# Fitting a minibinder to a Phocaeicola sartorii glycoside hydrolase family protein

How can a small protein cover greasy side chains while also suiting the charges beside them? This site mixes hydrophobic and aromatic residues on helices with charged groups and polar loops. Burying nonpolar surface is generally favourable, but taking water from a polar group is costly unless a new partner replaces it.

The target is a glycoside hydrolase family protein from Phocaeicola sartorii, possibly a single domain of it: MELPPFERAVLIIKHYETLHRPEHWPTIGYGHVVQPGESYRKGVQLTERQADALLRKDLRKFCALYRSYGADSLLLSES

The starting binder has three helices and 82 residues: SEAARREMLAMIRALLPLYREVARDNPRLQRSLDMLEDYERRGERGEFSDDEIETVIIVVIHVPVEAVRLLPIVEARRRAAQ

Computed backbone of the complex, before any changes:
């Protein structure tokens, strides 16, 4: 059967974000903007495996927020 | 479903002005902006199946977080460049 929507979304995001390089700081991996309190350091280069795991962690968190609050709440929370 | 399509479109429409602002000085984000504009057009035309709508929502959720987190940085750079 075809890939689940989550897995298809991961592939789409990887296509459009491409693996970020150190000069893209504070954005690392596949579009992850480093937040205060995270242990990442300027200059880090995530491997593909690390970036994939981070992307999936972020997406699971965002999907849970979306299901709990809806799109408008997610946008308000982030702004 | 119609409700899902409408919600997807509302989300994309809320993001486009913000993302245009963030992408203006950041060519790396232009591909993501082009993707959002394409999703808006296709969503308005009803070109997504229900499975595709779920996929688009998940992709679009990732985009708002990136754009919102980058906007203060872009604004600070513009102020510093004046």
């Amino acid at each position: 059967m075809e890939l689940p929507p989550f897995e298809r979304a991961v592939l789409i995001i990887k296509h459009y974000e491409t693996l970020h390089r150190p000069e893209h700081w504070p954005t690392i991996g596949y579009g992850h903007v480093v937040q205060p309190g995270e242990s990442y350091r300027k200059g880090v280069q995530l491997t593909e495996r690390q970036a994939d795991a981070l992307l999936r962690k972020d997406l699971r968190k965002f999907c849970a927020l979306y299901r709990s609050y809806g799109a408008d709440s997610l946008l308000l929370s982030e702004s | 479903s119609e409700a899902a399509r409408r919600e997807m479109l509302a989300m994309i429409r809320a993001l486009l002005p913000l993302y245009r602002e963030v992408a203006r000085d950041n060519p790396r984000l232009q591909r993501s902006l082009d993707m959002l504009e394409d999703y808006e057009r296709r969503g308005e035309r009803g070109e997504f199946s229900d499975d595709e709508i779920e996929t688009v929502i998940i992709v679009v959720i990732h985009v708002p977080v990136e754009a919102v987190r980058l906007l203060p940085i872009v604004e600070a750079r513009r102020r510093a460049a004046q």

All structures and effects on binding here are computed from modelled interfaces, not measured. Each candidate is built from, and compared with, the best design so far, called the reference. Target residues are always labelled as such; other positions belong to the binder.

## p.Glu7Lys and p.Leu70Phe

If p.Glu7Lys and p.Leu70Phe were made, would binding suffer?

Prediction: Yes, binding is expected to weaken, so neither is kept. Glu7, on helix 1, lies against target Tyr66 and hydrogen-bonds to it, while Leu70, on helix 3, grazes target Val33. The candidate cannot be placed reliably. Losing a hydrogen-bond acceptor or adding a bulky ring could be responsible.

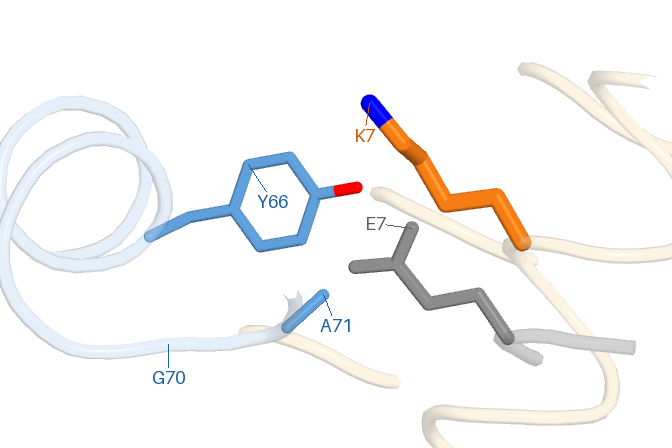
Binder p.Glu7Lys near target Tyr66, Gly70 and Ala71, with the old side chain gray, the new one orange and target residues blue. Only one of the repeated predictions is pictured each time, with dashes for its possible hydrogen bonds; the discussion ignores those that don't recur across predictions.

## p.Ile58Phe

Is it true that p.Ile58Phe would leave binding unaffected?

Prediction: No, computed binding drops sharply, and the mutation is discarded. Ile58, on helix 3, nestles among target Pro5, Phe6, Ala9, Leu59 and Cys63. With phenylalanine, no dependable binding arrangement emerges. Both side chains are hydrophobic, so the likely difficulty is fitting a large, flat ring into this pocket.

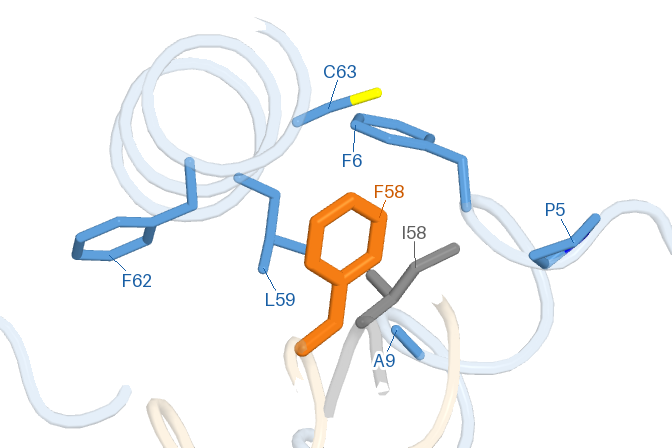
Binder p.Ile58Phe among target Pro5, Phe6, Ala9, Leu59, Phe62 and Cys63.

## p.Ser32Thr

Would you expect p.Ser32Thr to destabilise the complex?

Prediction: No, the complex is likely stabilised, and this becomes the reference. Ser32, on helix 2, brushes target Tyr16 and Glu17; threonine keeps the hydroxyl, adds a methyl and brushes only the glutamate. His62 also loses contact with target Gly31. These changes do not explain the gain.

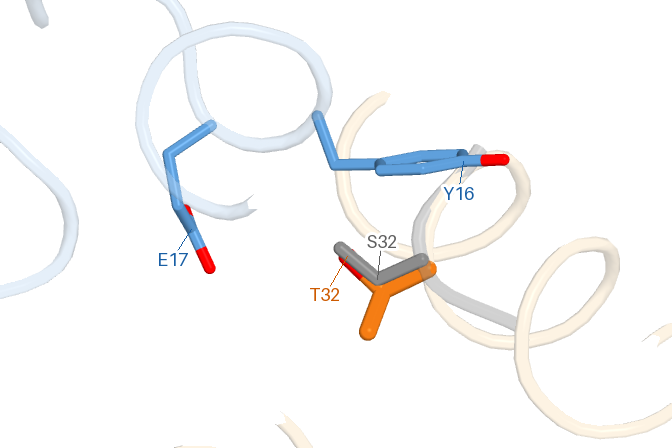
Binder p.Ser32Thr beside target Tyr16 and Glu17.

## p.Thr55Ala and p.Val59Ile

Would binding suffer with p.Thr55Ala and p.Val59Ile?

Prediction: Yes, modelled binding suffers badly, and both are dropped. On helix 3, Thr55 rests against target Arg8 and Ala9, and Val59 against target Ala9, Ile12 and Ile13. The candidate's placement is uncertain. Shrinking one side chain while enlarging its neighbour may spoil a close fit between helices, though neither effect is isolated.

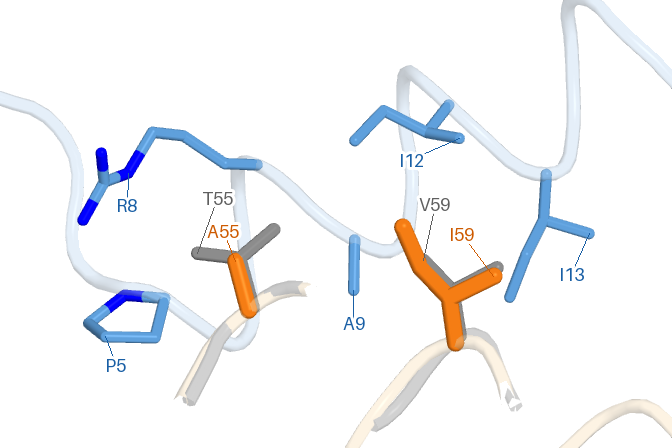
Binder p.Thr55Ala and p.Val59Ile, overlaid on the reference pose, with target Pro5, Arg8, Ala9, Ile12 and Ile13.

## p.Glu66Lys

Is it true that p.Glu66Lys would make no difference to binding?

Prediction: No, computed binding rises greatly, making this the reference. Glu66, on helix 3, holds a negative charge close to target Glu17. Lysine forms a salt bridge with that same residue. Turning repulsion into attraction with a single mutation is the probable source of the large gain.

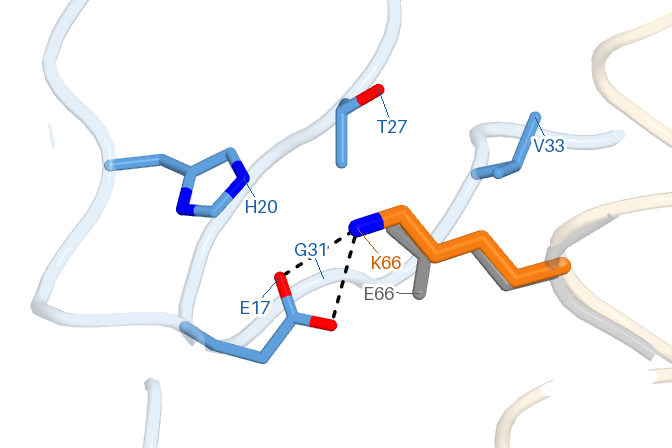
Binder p.Glu66Lys with target Glu17, His20, Thr27, Gly31 and Val33.

## p.Glu54Lys and p.Arg69Gln

Would you expect p.Glu54Lys with p.Arg69Gln to destabilise the complex?

Prediction: Yes, it is likely much less stable, so the reference stands. Both sit on helix 3. Position 54 touches target Pro5 before and after. Gln69 retains arginine's contacts with target Val33 and Gln35, hydrogen-bonds to the latter and removes a like charge near target Lys61. Elsewhere, Ile61 loses target Cys63. These mostly benign changes leave so large a loss unexplained.

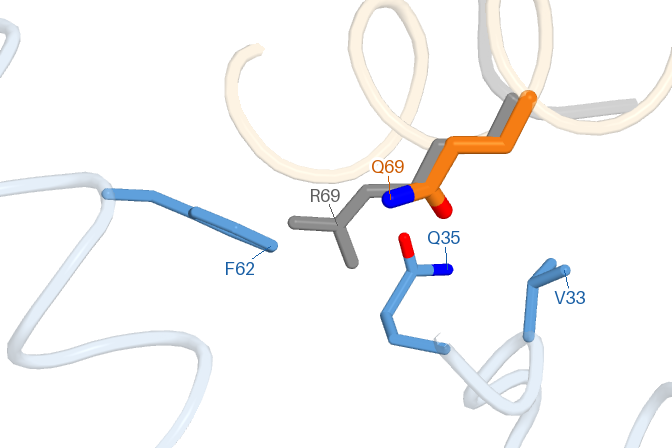
Binder p.Arg69Gln near target Val33, Gln35 and Phe62.

## p.Arg31Tyr and p.Val65Ser

If p.Arg31Tyr and p.Val65Ser were made, would binding suffer?

Prediction: Yes, a steep decline is expected, and neither is retained. On helix 2, Tyr31 settles against target Tyr16, which arginine only skims. On helix 3, Val65 presses against target Phe62, whereas serine makes only glancing contacts. Arg69 also loses target Gln35, and Leu70 loses target Val33. A small polar group may suit this nonpolar spot poorly, but either mutation could contribute.

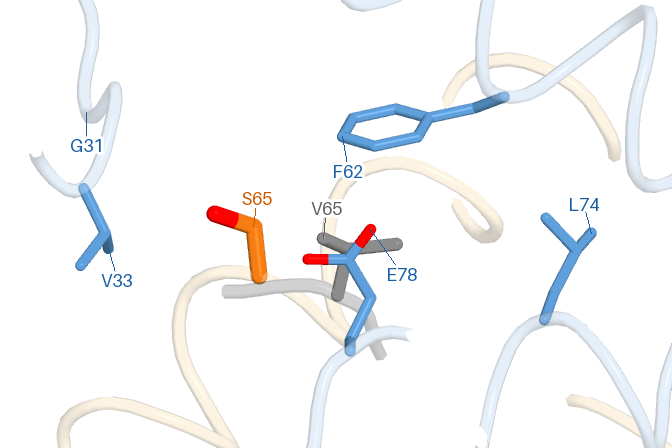
Binder p.Val65Ser with target Gly31, Val33, Phe62, Leu74 and Glu78.

## p.Arg31Val and p.Val59Met

Is it true that p.Arg31Val and p.Val59Met would leave binding unaffected?

Prediction: No, modelled binding falls a long way, so both are set aside. Arg31 only skims target His15, Tyr16 and Thr18, while Val59 fits against target Ala9, Ile12 and Ile13. No trustworthy pose results. Both enlargements of Val59 accompany large losses, suggesting limited room, although each comes with another mutation.

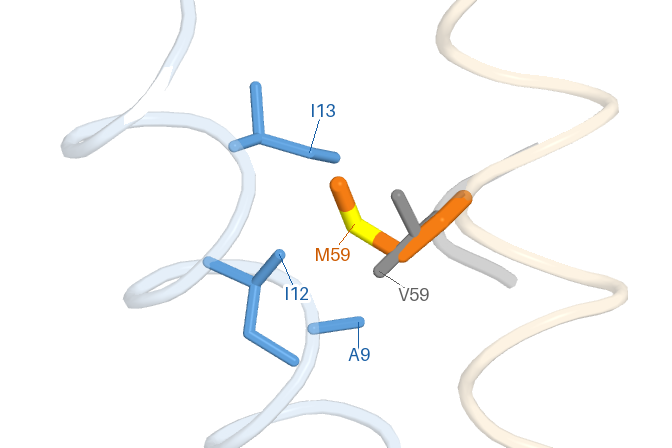
Binder p.Val59Met, overlaid on the reference pose, with target Ala9, Ile12 and Ile13.

## p.Asp34Ala and p.Val63Leu

Would you expect p.Asp34Ala and p.Val63Leu to destabilise the complex?

Prediction: No, stability likely improves, and both enter the reference. Position 34, on helix 2, has no lasting target contact either way. On helix 3, Leu63 just reaches target Glu17, which valine does not, and Arg69 gains a hydrogen bond to target Gln35. Both new residues favour helices, so a steadier binder is one possible explanation.

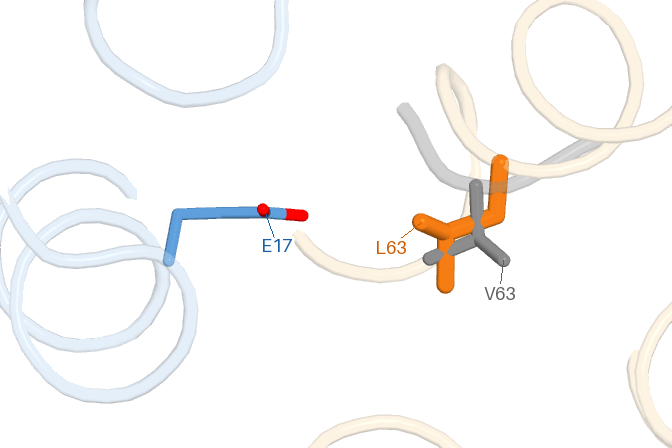
Binder p.Val63Leu near target Glu17.

## p.Ala14Gly and p.Glu75Arg

Would binding suffer if p.Ala14Gly and p.Glu75Arg were introduced?

Prediction: No, binding is expected to improve, and both are carried forward. Gly14, on helix 1, gives up alanine's faint contact with target Leu75. Position 75, on helix 3, makes no consistent contact with either charge. Met11 loses target Ala71, and His62 loses target Leu59. The contacts offer no reason for the improvement.

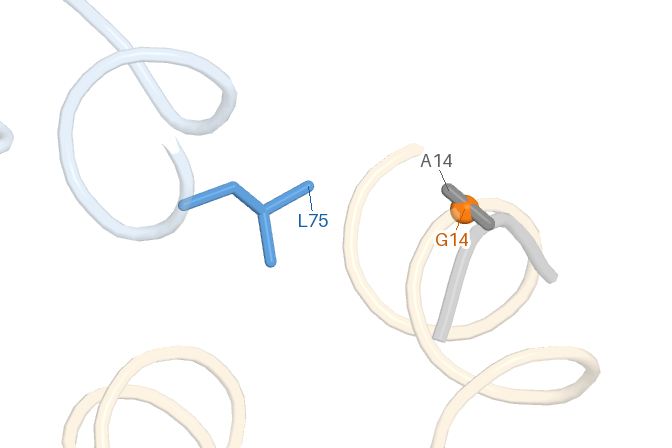
Binder p.Ala14Gly near target Leu75.

## p.His62Phe

Is it true that p.His62Phe would leave binding unaffected?

Prediction: Yes, computed binding is essentially unchanged, and histidine stays. His62, on helix 3, touches target Ile13 and Phe62 and hydrogen-bonds to target Glu17. Phenylalanine forfeits that bond but extends its contacts to target Gly31, Leu55 and Leu59, while Ile61 gains target Leu74. Broader hydrophobic contact plausibly offsets the lost polar interaction.

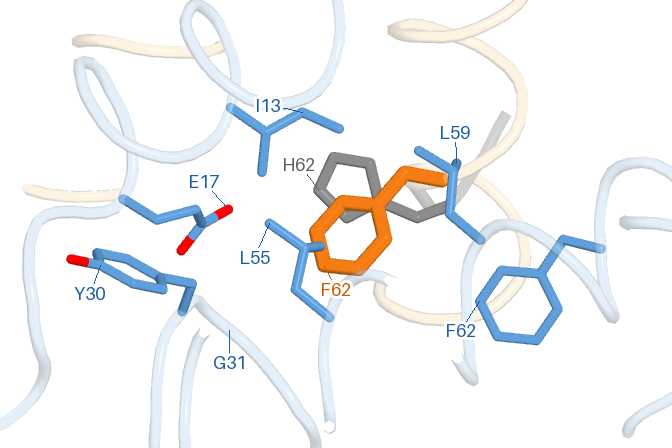
Binder p.His62Phe among target Ile13, Glu17, Tyr30, Gly31, Leu55, Leu59 and Phe62.

## p.Val65Ala and p.Lys66Tyr

Would you expect p.Val65Ala and p.Lys66Tyr to destabilise the complex?

Prediction: No, stability likely stays about the same, and the reference is retained. Ala65 keeps target Phe62 but trades valine's contacts with target Leu74 and Glu78 for a backbone hydrogen bond to that leucine. Tyr66 loses the salt bridge, instead lying against target Gly31, His32, Val33 and Phe62 and hydrogen-bonding to target His32 and Asp58. Arg69 no longer sits near target Lys61. Gains and losses may cancel.

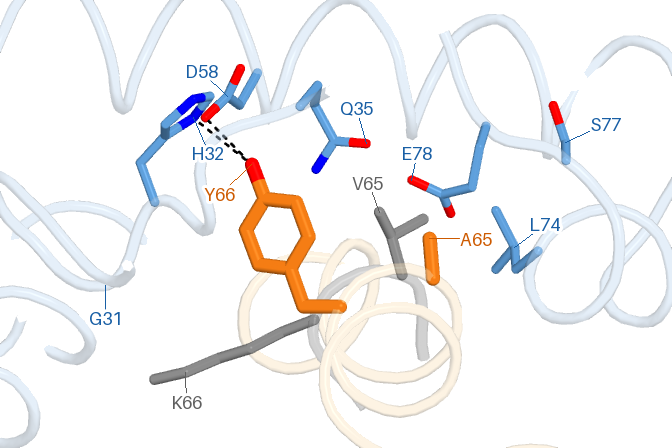
Binder p.Lys66Tyr and p.Val65Ala with target Gly31, His32, Gln35, Asp58, Leu74, Ser77 and Glu78.

## p.Ile58Asn

If p.Ile58Asn were made, would binding suffer?

Prediction: Yes, modelled binding weakens, so isoleucine remains. Its close contacts with target Pro5, Phe6, Ala9 and Cys63 become glancing ones, although Ile61 gains target Leu74 and His62 gains target Leu59. Asparagine's polar amide probably fills this greasy pocket poorly. Together with the phenylalanine result, this suggests that shape and hydrophobicity both matter.

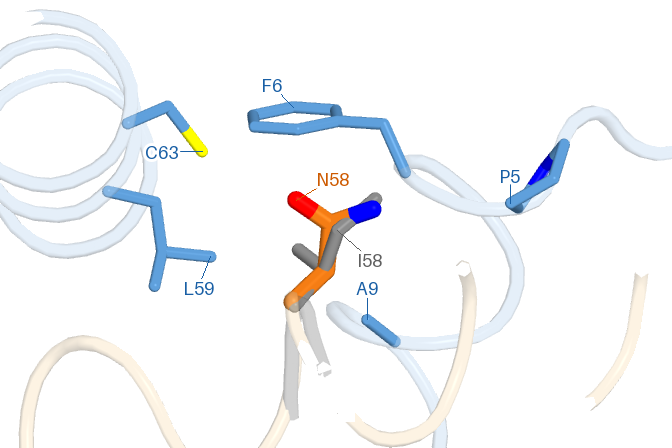
Binder p.Ile58Asn among target Pro5, Phe6, Ala9, Leu59 and Cys63.

## p.Lys66Leu and p.Ile73Leu

Is it true that binding would be unaffected by p.Lys66Leu and p.Ile73Leu?

Prediction: No, binding is expected to drop, and neither is adopted. Leu66 exchanges the salt bridge to target Glu17 and contact with target Val33 for contact with target Gly31. Further along helix 3, Leu73 meets target Pro26 more closely than isoleucine does. Unlike tyrosine, leucine offers no replacement hydrogen bonds at position 66, which may account for the decline, though the pair is tested together.

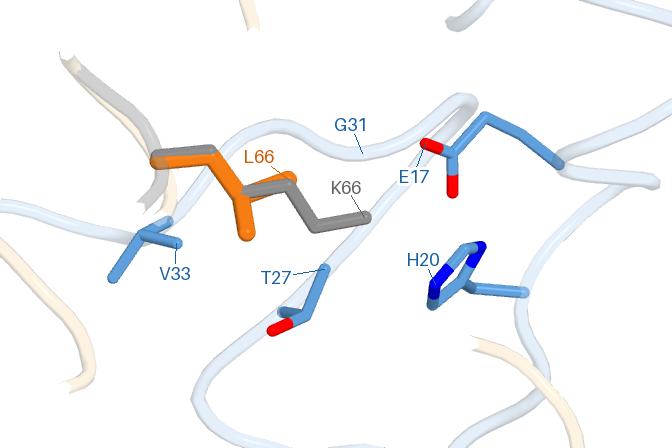
Binder p.Lys66Leu with target Glu17, His20, Thr27, Gly31 and Val33.

## p.Arg28Gln and p.Tyr39Met

Would you expect p.Arg28Gln and p.Tyr39Met to destabilise the complex?

Prediction: Yes, it is likely destabilised, so both are left out. On helix 2, Gln28 preserves arginine's hydrogen bonds to target Thr18, His20 and the target Glu17 backbone, but replaces close packing against target His24 with a hydrogen bond. Position 39 grazes target Ile12 either way. Arginine's longer reach may matter, but the contacts give no clear explanation.

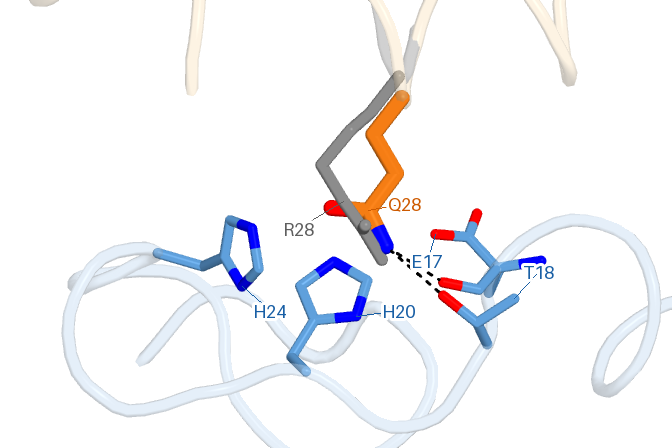
Binder p.Arg28Gln with target Glu17, Thr18, His20 and His24.

## p.Arg31Pro

Would binding suffer with p.Arg31Pro?

Prediction: No, computed binding holds steady, and the reference keeps arginine. Arg31 only brushes target Tyr16, whereas proline rests against its ring. Proline often disrupts helices, but may be tolerated this early in helix 2. Arginine thus seems dispensable, pointing some suspicion at the partner mutations in the earlier position 31 candidates.

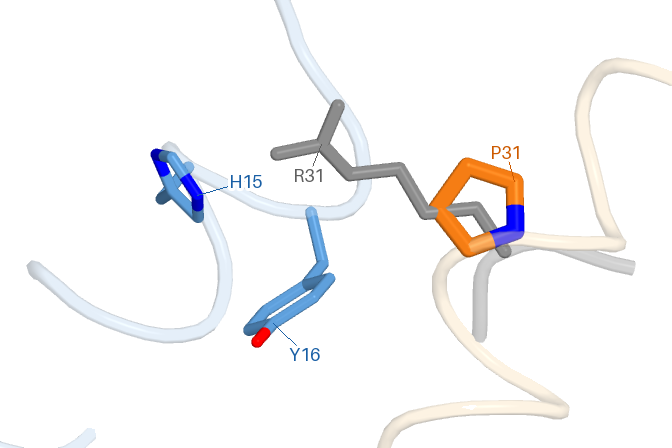
Binder p.Arg31Pro beside target His15 and Tyr16.

## p.Val65Ile and p.Arg69His

Is it true that p.Val65Ile and p.Arg69His would leave binding unaffected?

Prediction: No, modelled binding declines, and the pair is not kept. Ile65 retains target Phe62 but loses target Leu74 and Glu78. His69 hydrogen-bonds to target Gln35 and removes the like charge near target Lys61, yet gives up arginine's salt bridge to target Glu78 and hydrogen bond to the target Val33 backbone. Lost contacts at either position could be the cause.

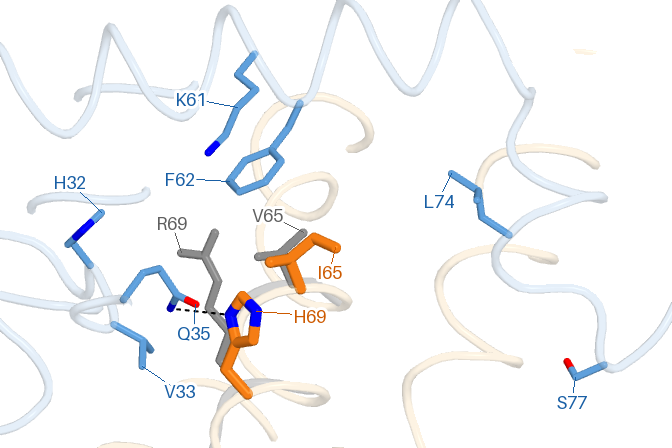
Binder p.Arg69His and p.Val65Ile with target His32, Val33, Gln35, Lys61, Phe62, Leu74 and Ser77.

## p.Pro64Gln

Would you expect p.Pro64Gln to destabilise the complex?

Prediction: No, the complex is likely stabilised, and this becomes the reference. Pro64 touches target Leu74 and Leu75; glutamine keeps only the former. Arg28 gains a hydrogen bond to target His24, Lys66 lies closer against target Glu17, and His62 exchanges target Phe62 for target Gly31. Restoring a backbone hydrogen-bond donor midway along helix 3 may let it sit better.

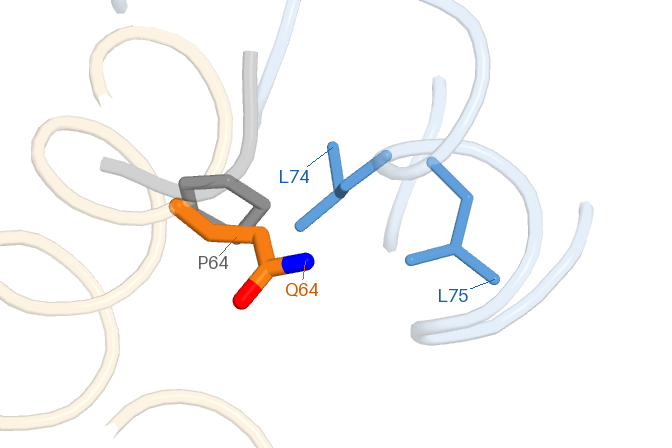
Binder p.Pro64Gln beside target Leu74 and Leu75.

## Which design comes out best?

The best design combines p.Ala14Gly, p.Ser32Thr, p.Asp34Ala, p.Val63Leu, p.Pro64Gln, p.Glu66Lys and p.Glu75Arg. Its interface is confidently modelled, and its predicted binding is far better than the starting design's.

Its sequence is: SEAARREMLAMIRGLLPLYREVARDNPRLQRTLAMLEDYERRGERGEFSDDEIETVIIVVIHLQVKAVRLLPIVRARRRAAQ

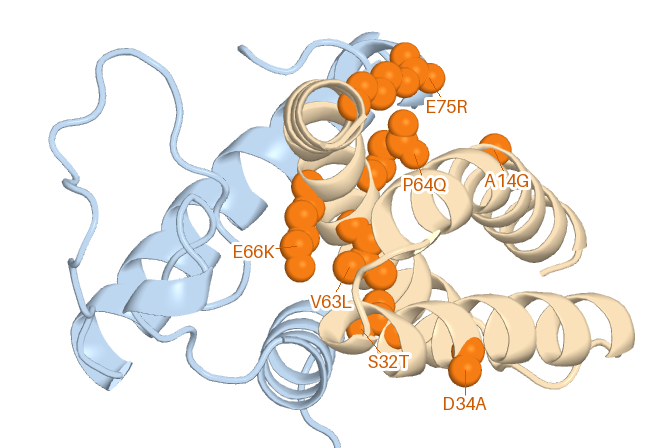
The whole final complex, with the target pale blue, the binder pale orange and side chains that differ from the start as orange spheres.

## What does this target want from a binder?

The predictions favour an interface carried by helix 3. Its hydrophobic centre has isoleucine at 58 in the pocket around target Phe6 and Cys63, with Thr55 and Val59 along target Ala9, and Ile61 and Val65 against target Phe62 and Leu74. Position 62 accepts histidine or phenylalanine, and glutamine outperforms proline at 64.

Around that centre, they favour polar partners, above all lysine at 66 opposite target Glu17. Tyrosine there holds level when paired with alanine at 65. Glu7 bonds to target Tyr66, Arg28 to target His20 and His24, and Arg69 lies along target Val33 and Gln35. These three seem worth keeping, although they are only replaced alongside other mutations.

The clearest things to avoid, by these predictions, are a negative charge at 66 and a bulky ring or polar amide at 58. More tentatively, avoid enlarging Val59, putting serine at 65, or leaving position 66 with no way to make polar bonds.